Side-chain edits in a nanobody against a bacterial nucleotidyl transferase domain

The target was a bacterial polymerase nucleotidyl transferase domain-containing protein.

Target sequence: MQTAALDLPAEQIAEFCRKWQIQRLWLFGSVLRDDVSPHSDVDVLVEFAPEARWNLLDLAGIEQELSALIGRTVDLVDRQSVEQSDNWIRRQHILATARLWYAAR

Starting nanobody, numbered sequentially along the chain: QVQLVESGGGLVQAGGSLRLSCAASGYTSSIIVTGWYRQAPGKERELVAGIFSNGRPFYYADSVKGRFTISRDNAKNTVYLQMNSLKPEDTAVYYCAAVSSLYPGYEYWGQGTQVTVSS

A model of the two together, with the target as the first chain:
Amino acid sequence: MQTAALDLPAEQIAEFCRKWQIQRLWLFGSVLRDDVSPHSDVDVLVEFAPEARWNLLDLAGIEQELSALIGRTVDLVDRQSVEQSDNWIRRQHILATARLWYAAR
Amino acid sequence: QVQLVESGGGLVQAGGSLRLSCAASGYTSSIIVTGWYRQAPGKERELVAGIFSNGRPFYYADSVKGRFTISRDNAKNTVYLQMNSLKPEDTAVYYCAAVSSLYPGYEYWGQGTQVTVSS
């Protein structure tokens, strides 16, 4: 993954995703802009495998581990939660503008 | 493997305070988050508070915000839940749970400690 402010270890990201049953990761929000600070939070959209059953504590752990892996604070957003949100403007914007970072093969 | 042992529960009057402890032993370096859950009779278990291994809290249930504080003592591998201004609806068995980076999807659980708040 290459953005102007973010240089990410592709193989380490793939290993992390396989470990946590992640089907896809996207970047969205400010990390996709050229003016992003190297210290700003990284907005990440996640799609888990259908069989994954992560509770809130697990999700916090996944977010923390990804943050440590990339050296930036990650704000992890579950794609199913976005798709089920009543806020259709935010839902449409996130889903339309997110850039694919990882996909399971 | 990780073992979690809760302590500090008991009977307390409404408005009172208790401090719960969750002592972790075994392969504790693998723990990335710890949480306190509670389960009242006839209700589902709910997450009350959560803390990262670096000591930063990340979650409080709305029903406990401003009254409960989660904290961590790294030297003792112990997570605390300070419970103030207790209400009868806080009566539950409180469980400590932890997630390890080594076993995704597996949560270590303590045996639970009873908290009873009388009016």
């Amino acid at each position: 993954m290459q953005t102007a402010a973010l240089d990410l270890p592709a193989e380490q990201i793939a290993e992390f995703c396989r470990k946590w049953q992640i089907q896809r990761l996207w970047l969205f929000g400010s990390v996709l802009r050229d003016d992003v600070s190297p210290h700003s939070d990284v907005d990440v959209l996640v799609e888990f495998a259908p069989e994954a059953r992560w509770n809130l504590l697990d999700l916090a752990g996944i977010e923390q581990e990804l943050s440590a892996l990339i050296g930036r604070t990650v704000d992890l957003v579950d794609r199913q939660s976005v798709e089920q949100s009543d806020n259709w403007i935010r839902r449409q914007h996130i889903l339309a503008t997110a850039r694919l970072w990882y996909a399971a093969r | 493997q990780v073992q979690l042992v809760e302590s500090g529960g008991g009977l307390v009057q409404a408005g009172g305070s208790l401090r719960l402890s969750c002592a972790a032993s075994g392969y504790t370096s693998s723990i990335i988050v710890t949480g306190w859950y509670r389960q009242a009779p006839g209700k589902e278990r709910e997450l009350v508070a959560g803390i990262f291994s670096n000591g930063r809290p990340f979650y409080y249930a709305d029903s406990v915000k401003g009254r409960f504080t989660i904290s961590r003592d790294n030297a003792k591998n112990t997570v605390y839940l300070q419970m103030n201004s207790l209400k009868p609806e806080d009566t539950a068995v409180y469980y400590c749970a932890a997630v390890s980076s080594l076993y995704p999807g597996y949560e270590y659980w303590g045996q639970g400690t009873q908290v009873t708040v009388s009016s």

All structures and binding changes described here come from computer prediction, and none was measured.

The first mutant carried A98S, in CDR3, and its predicted binding was essentially unchanged. The binder's Ala98 had only grazed Leu57 of the target, and serine kept no consistent contact, although the nanobody shifted its position. A residue so marginal to the interface apparently had little to gain or lose from an added hydroxyl. The starting design remained the baseline, the design against which each new mutant was judged.

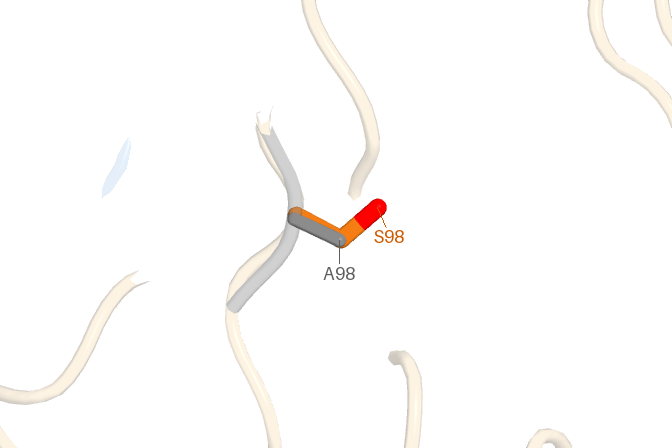
A98S, with the old side chain gray and the new one orange; target residues, blue in these close-ups, are too distant to appear here. These views use one predicted model apiece and draw its polar contacts as dashes; only those that persist from model to model count as bonds in the text.

E107T, also in CDR3, gave a better predicted binder. Glu107 had hydrogen-bonded to the target's Asn55, but it also held a negative charge near the target's Asp58. Threonine only brushed both residues. The nanobody moved, bringing its Ile32 against the target's Glu65 and its Leu47 against Leu57. Relief of charge repulsion, together with this new packing, probably outweighed the lost hydrogen bond. This mutant became the baseline.

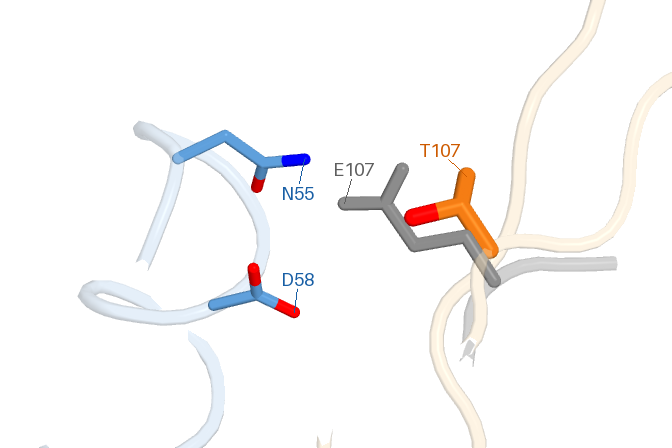
E107T beside the target's Asn55 and Asp58.

With F58L, in CDR2, the modelled interface deteriorated sharply. The binder's Phe58 had rested on Leu57 and Ala60 of the target, and with leucine the complex could no longer be placed reliably. Leucine is hydrophobic too, but it lacks the broad, flat face of a ring, so shape may have mattered as much as hydrophobicity. The edit was dropped.

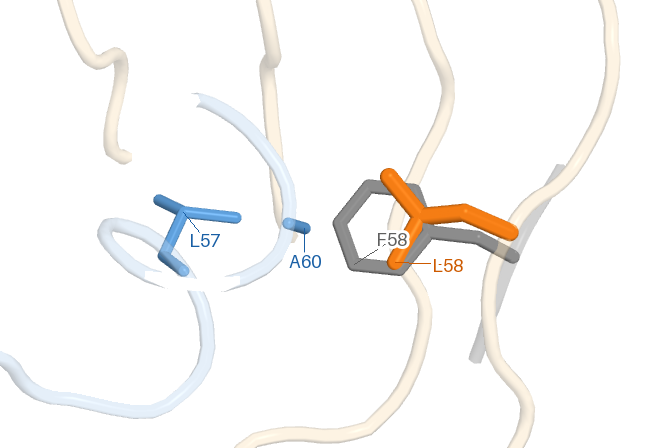
F58L with the target's Leu57 and Ala60.

The CDR1 edit I32F came out about level in the prediction. Ile32 had lain against the target's Gly61 and Glu65, whereas phenylalanine lay against Trp20 and Gly61. Elsewhere the binder's Pro104 reached the target's Trp54, while its Val33 lost Ala60 and its Phe58 lost Leu57. There was room for a ring, but gains and losses seem to have cancelled, and Ile32 stayed.

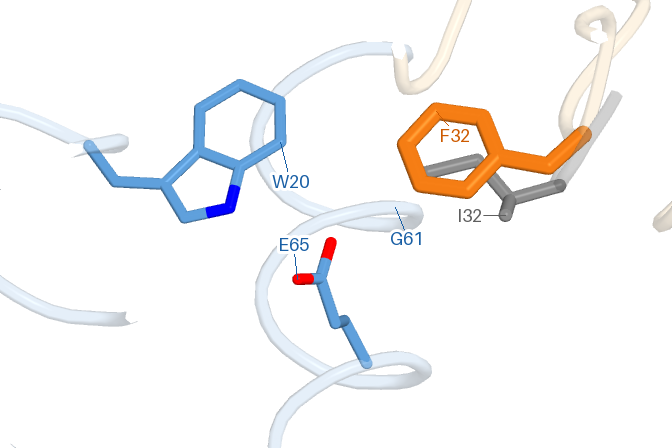
I32F near Trp20, Gly61 and Glu65 of the target.

G35E/V99M was a much poorer predicted binder and was discarded. Gly35 in CDR1 had lightly touched the target's Leu57, and Val99 in CDR3 had packed against that same leucine. The mutant had no dependable binding arrangement. A charged side chain where there had been none, or a long methionine in place of a compact valine, could each have crowded Leu57, but their effects could not be separated.

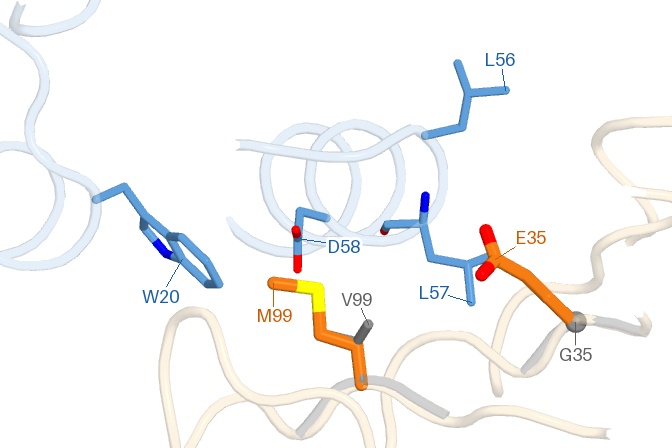
G35E/V99M laid onto the baseline's pose, with the target's Trp20, Leu56, Leu57 and Asp58.

T107F was predicted to destabilize the complex severely. Thr107 had sat at the fringe of the target's Asn55 and Asp58, and with phenylalanine the prediction settled on no clear complex. A bulky nonpolar ring was probably a poor neighbour for these polar groups. Removing the charge had evidently not been enough in itself, and the small, polar threonine was kept.

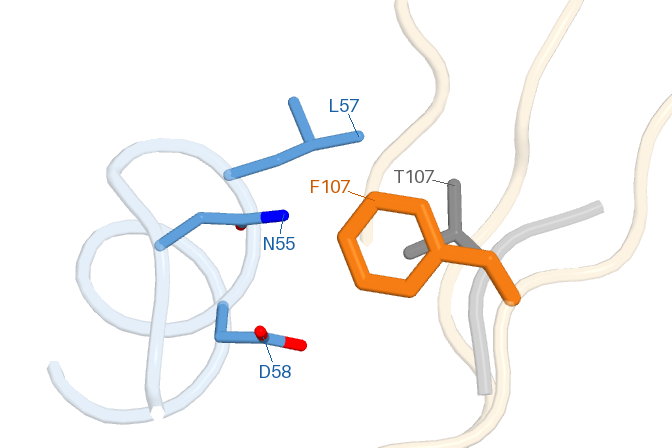
T107F with the target's Asn55, Leu57 and Asp58.

V33I/V99T fell far behind in the prediction. Both valines had contacted the target's Leu57, and Val33, in CDR1, had also covered Ala60. The mutant's placement on the target was uncertain. Isoleucine adds a carbon, while threonine keeps valine's shape but replaces a methyl group with a hydroxyl. Either might disturb a snug hydrophobic contact, and this pair alone could not show which did. Both valines were retained.

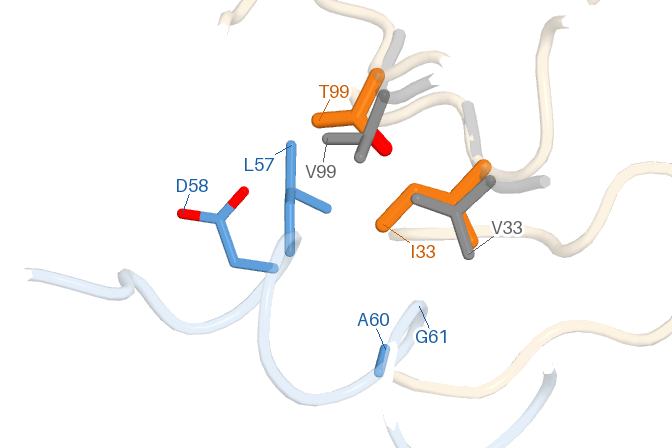
V33I/V99T around the target's Leu57, Asp58, Ala60 and Gly61.

The modelled interface improved with F52L, in CDR2. Leucine lay against the target's Ala60 and Gln64, just as phenylalanine had. Elsewhere the binder's Pro104 gained the target's Trp54, and its Phe58 gave up Leu57. Since position 52 kept the same partners, the contacts offered no obvious explanation, though a smaller side chain may have let the surfaces settle together more easily. The baseline now carried F52L/E107T.

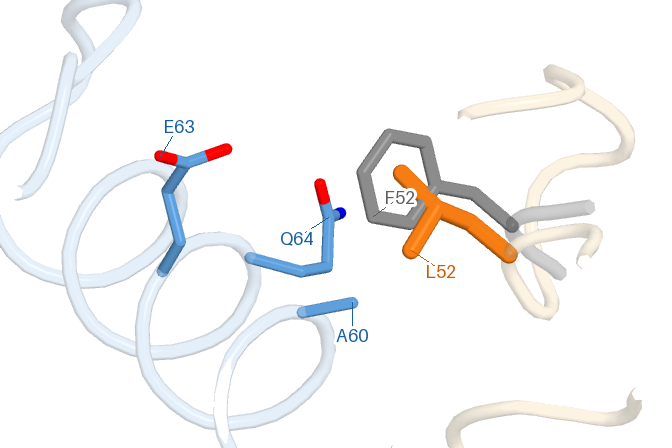
F52L beside Ala60, Glu63 and Gln64 of the target.

V33E was expected to hurt binding badly. Val33 had been seated on the target's Leu57 and Ala60, and glutamate left the nanobody without a credible docking position. Burying a carboxylate against nonpolar side chains strips away its water and supplies no compensating partner, which was the likely cost here. The baseline was unchanged.

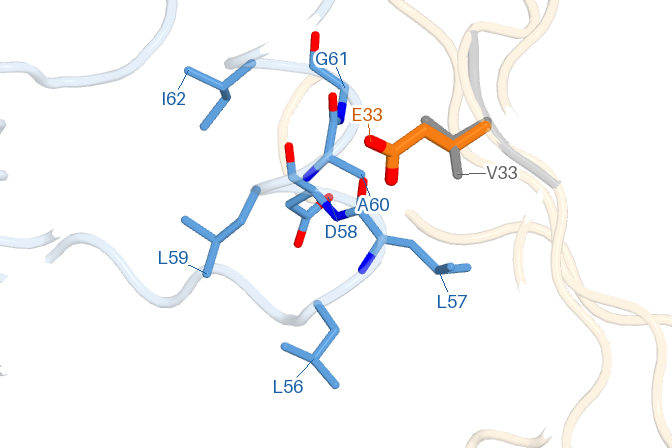
V33E laid onto the baseline's pose, with the target's stretch from Leu56 to Ile62.

F58T/P104A also gave a far poorer predicted binder. The binder's Phe58 had covered the target's Ala60, and Pro104 in CDR3 had nestled against Lys19, Trp20 and Trp54. No reliable complex emerged. Both edits removed nonpolar surface, and alanine would also loosen a loop that proline had stiffened. The loss could not be assigned to either one, and neither was kept.

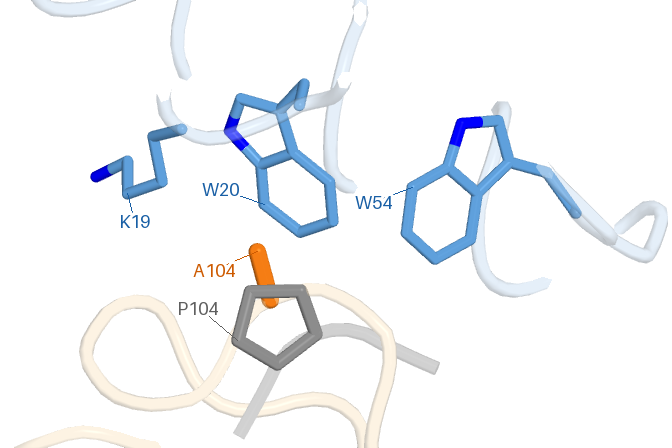
P104A, from F58T/P104A, with the target's Lys19, Trp20 and Trp54.

V33I on its own made the modelled interface deteriorate greatly. The packing of Val33 on the target's Leu57 and Ala60 gave way to an uncertain arrangement. Isoleucine is nonpolar and branched like valine, so a single extra carbon seems to have been too much for the space. This edit might therefore have sufficed to cause the earlier loss with V33I/V99T, leaving the effect of V99T unknown. Val33 stayed.

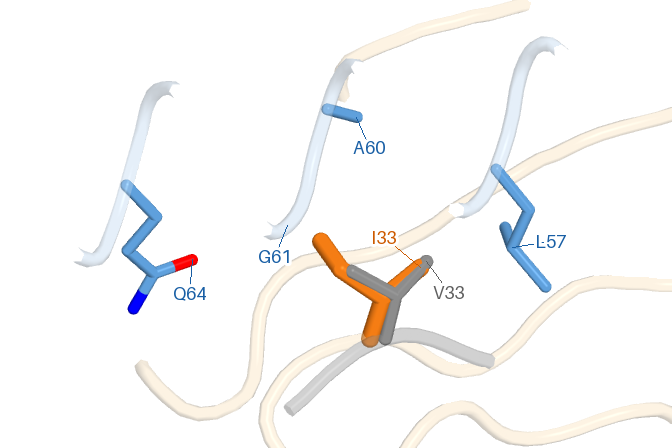
V33I near the target's Leu57, Ala60, Gly61 and Gln64.

L52R came out far behind in the prediction. Leu52 had contacted the target's Ala60 and Gln64, whereas arginine formed a salt bridge with Glu63 and the nanobody shifted. The binder's Ile32 came away from the target's Trp20, its Leu47 from Leu57 and its Pro104 from Trp54. An attractive charge pair apparently could not repay the hydrophobic packing lost across the interface, and the edit was rejected.

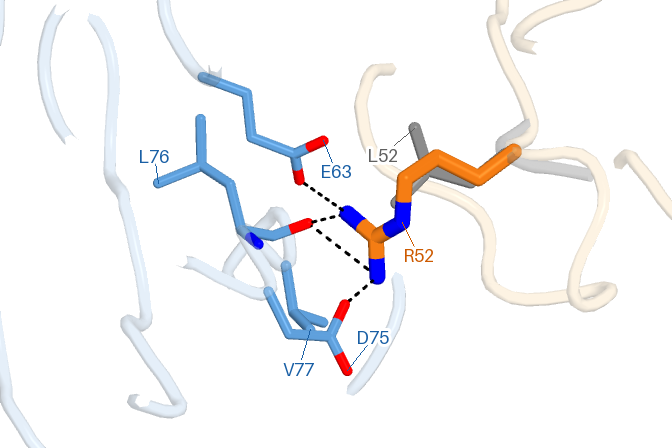
L52R, with the old binder laid onto the new pose, near the target's Glu63, Asp75, Leu76 and Val77.

N54S/G105L was a poorer predicted binder. Asn54 in CDR2 had skimmed the target's Gln64, and serine made no lasting contact. Gly105 in CDR3 had been just within reach of Trp54 and Asp58, while leucine grazed Lys19 instead. The binder's Val33 gained Gly61, its Tyr103 gained Lys19, and its Tyr37 hydrogen-bonded to Asn55. However, its Ile32 lost Trp20, Leu47 lost Leu57 and Leu52 lost Ala60. The exchange seems to have been unfavorable, though neither edit could be singled out, and both were dropped.

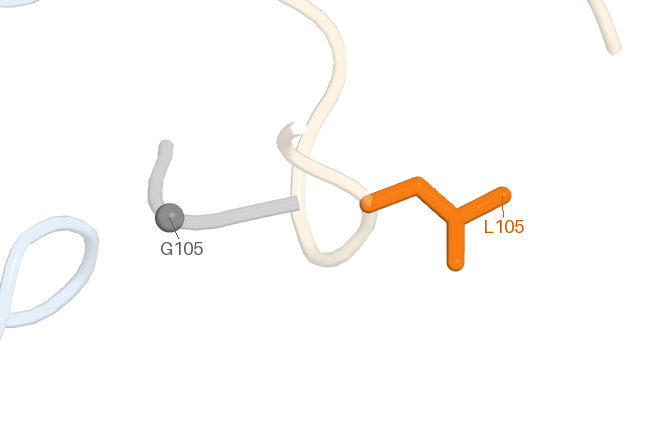
G105L, from N54S/G105L, with the old binder laid onto the new pose and no target residue near enough to draw.

F58E/V99E was predicted to destabilize the complex heavily. The binder's Phe58 and Val99 had lain on the target's Ala60 and Leu57 respectively, and the mutant found no convincing way to dock. The edits placed negative charges against a nonpolar patch flanked by the target's acidic Asp58 and Glu63. Either could have been responsible, and the baseline stood.

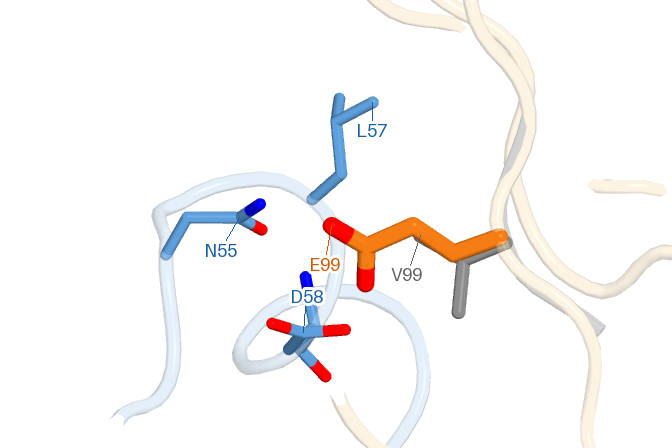
V99E, from F58E/V99E laid onto the baseline's pose, with the target's Asn55, Leu57 and Asp58.

F58Y was expected to hurt binding by a wide margin. Tyrosine kept phenylalanine's contact with the target's Ala60 and added Leu57. The binder's Val33 gained Gly61, while its Thr107 lost a hydrogen bond that it made to Asn55 in this baseline. These modest changes did not explain so large a drop. The hydroxyl may have been badly accommodated, which, together with F58L, suggested that the site wanted a purely nonpolar ring. Phe58 was retained.

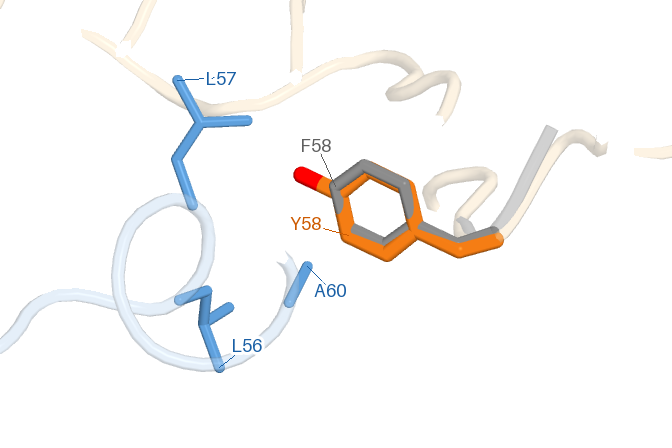
F58Y with the target's Leu56, Leu57 and Ala60.

I32L/L52T gave a much better predicted binder. In this baseline Ile32 had touched the target's Trp20 and Gly61, and leucine held both while extending to Glu65. Thr52 kept the contact with Gln64 but released Ala60. The binder's Val33 gained Gly61 and its Tyr59 gained Leu56, while Leu47 left Leu57 and Thr107 lost its hydrogen bond to Asn55. Leucine's different branching and threonine's smaller size may have allowed a closer fit along the target's helix, but the credit belonged to the pair. The baseline became I32L/F52T/E107T relative to the start.

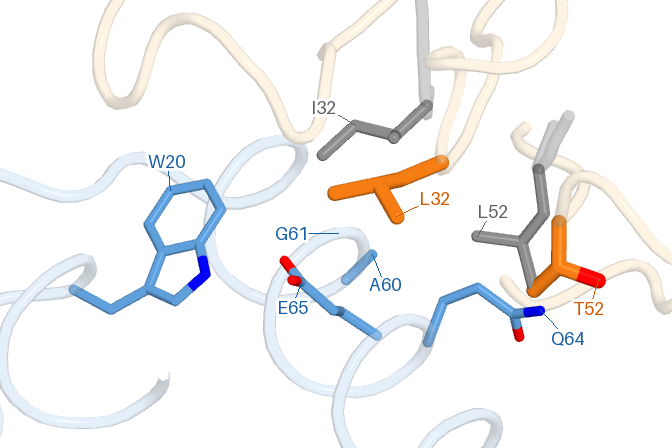
I32L/L52T with the target's Trp20, Ala60, Gly61, Gln64 and Glu65.

T52F, which restored the original residue, came out behind in the prediction. Thr52 had touched only the target's Gln64, and phenylalanine touched Ala60 as well, so broader contact did not mean a better modelled interface. Together with F52L and L52R, this suggested that position 52 favored a compact side chain. It did not establish whether threonine beat leucine. Thr52 was kept.

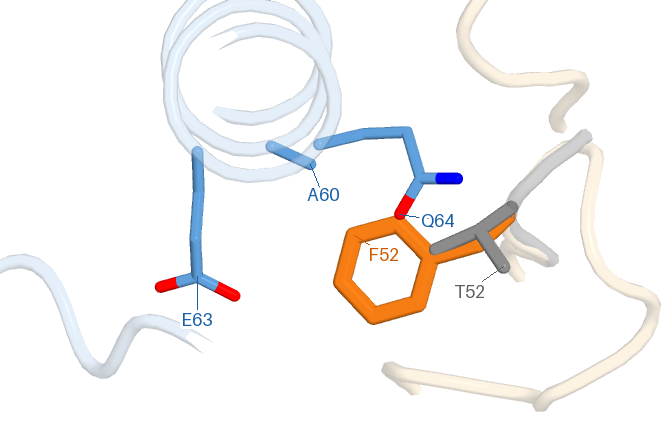
T52F beside the target's Ala60, Glu63 and Gln64.

With L32Y/P104K, the modelled interface deteriorated drastically. Leu32 had spanned the target's Trp20, Gly61 and Glu65, and Pro104 had lain against Lys19, Trp20 and Trp54. The mutant could not be positioned with any certainty. Lysine put a positive charge near the target's Lys19 and removed the proline ring. Since phenylalanine had been tolerated at position 32, P104K was a plausible cause, but tyrosine's hydroxyl could not be excluded. Neither edit was carried forward.

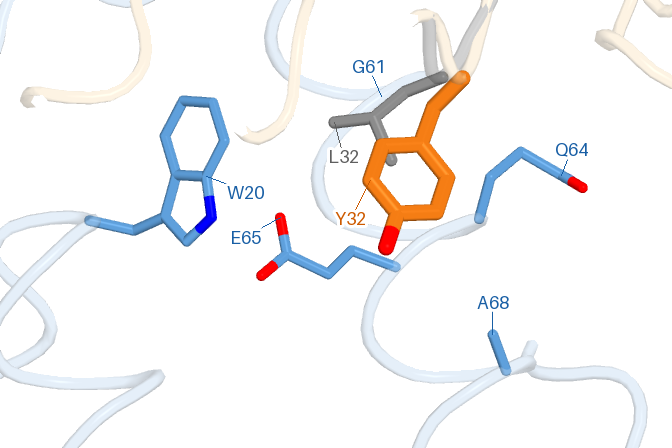
L32Y, from L32Y/P104K, with the target's Trp20, Gly61, Gln64, Glu65 and Ala68.

L32T was a poorer predicted binder. Threonine kept leucine's contact with the target's Gly61 but lost Trp20 and Glu65. It was probably too short and too polar to bridge this surface, where the larger, nonpolar isoleucine, phenylalanine and leucine had all been accommodated. Leu32 stayed.

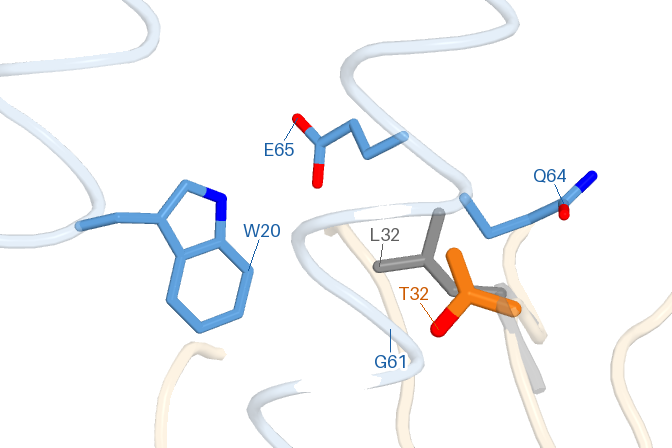
L32T near the target's Trp20, Gly61, Gln64 and Glu65.

The best design overall was therefore I32L/F52T/E107T, a far better predicted binder than the starting nanobody, with a confidently modelled interface.

Its sequence: QVQLVESGGGLVQAGGSLRLSCAASGYTSSILVTGWYRQAPGKERELVAGITSNGRPFYYADSVKGRFTISRDNAKNTVYLQMNSLKPEDTAVYYCAAVSSLYPGYTYWGQGTQVTVSS

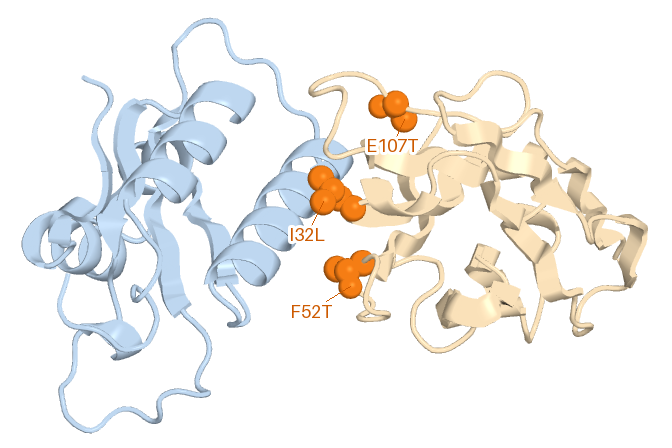
The whole final complex, with the target pale blue, the binder pale orange and the side chains that differ from the start as orange spheres.

The predictions favored a closely fitted, nonpolar cover for the target's helical patch of Leu56, Leu57, Ala60 and Gly61. The binder's Val33 lay over Leu57, Ala60 and Gly61, its Tyr37 and Val99 met Leu57, its Leu47 and Tyr59 met Leu56, and its Phe58 rested on Ala60. Position 33 needed a small hydrophobic residue and position 58 an unsubstituted aromatic ring, and even conservative replacements fared badly. Next to this patch, position 32 favored a sizeable nonpolar side chain, with leucine reaching the target's Trp20, Gly61 and Glu65. The binder's Pro104 sat against Lys19, Trp20 and Trp54. Keeping both Pro104 and Val99 was favored, although they were only ever changed alongside other residues.

At the polar rim, the predictions favored compact, uncharged residues, namely threonine at position 52 against the target's Gln64 and threonine at position 107, where glutamate had faced Asp58. Hydrogen bonds from the binder's Ser53 to Gln64 and from Ser101 to Lys19, the latter involving backbone, completed the modelled interface along with a salt bridge from its Arg56 to Glu63, though none of these binder positions was varied. The things to avoid were charge or extra bulk over the hydrophobic patch, an acidic or bulky residue near the target's Asp58, and a new salt bridge gained at the expense of existing packing.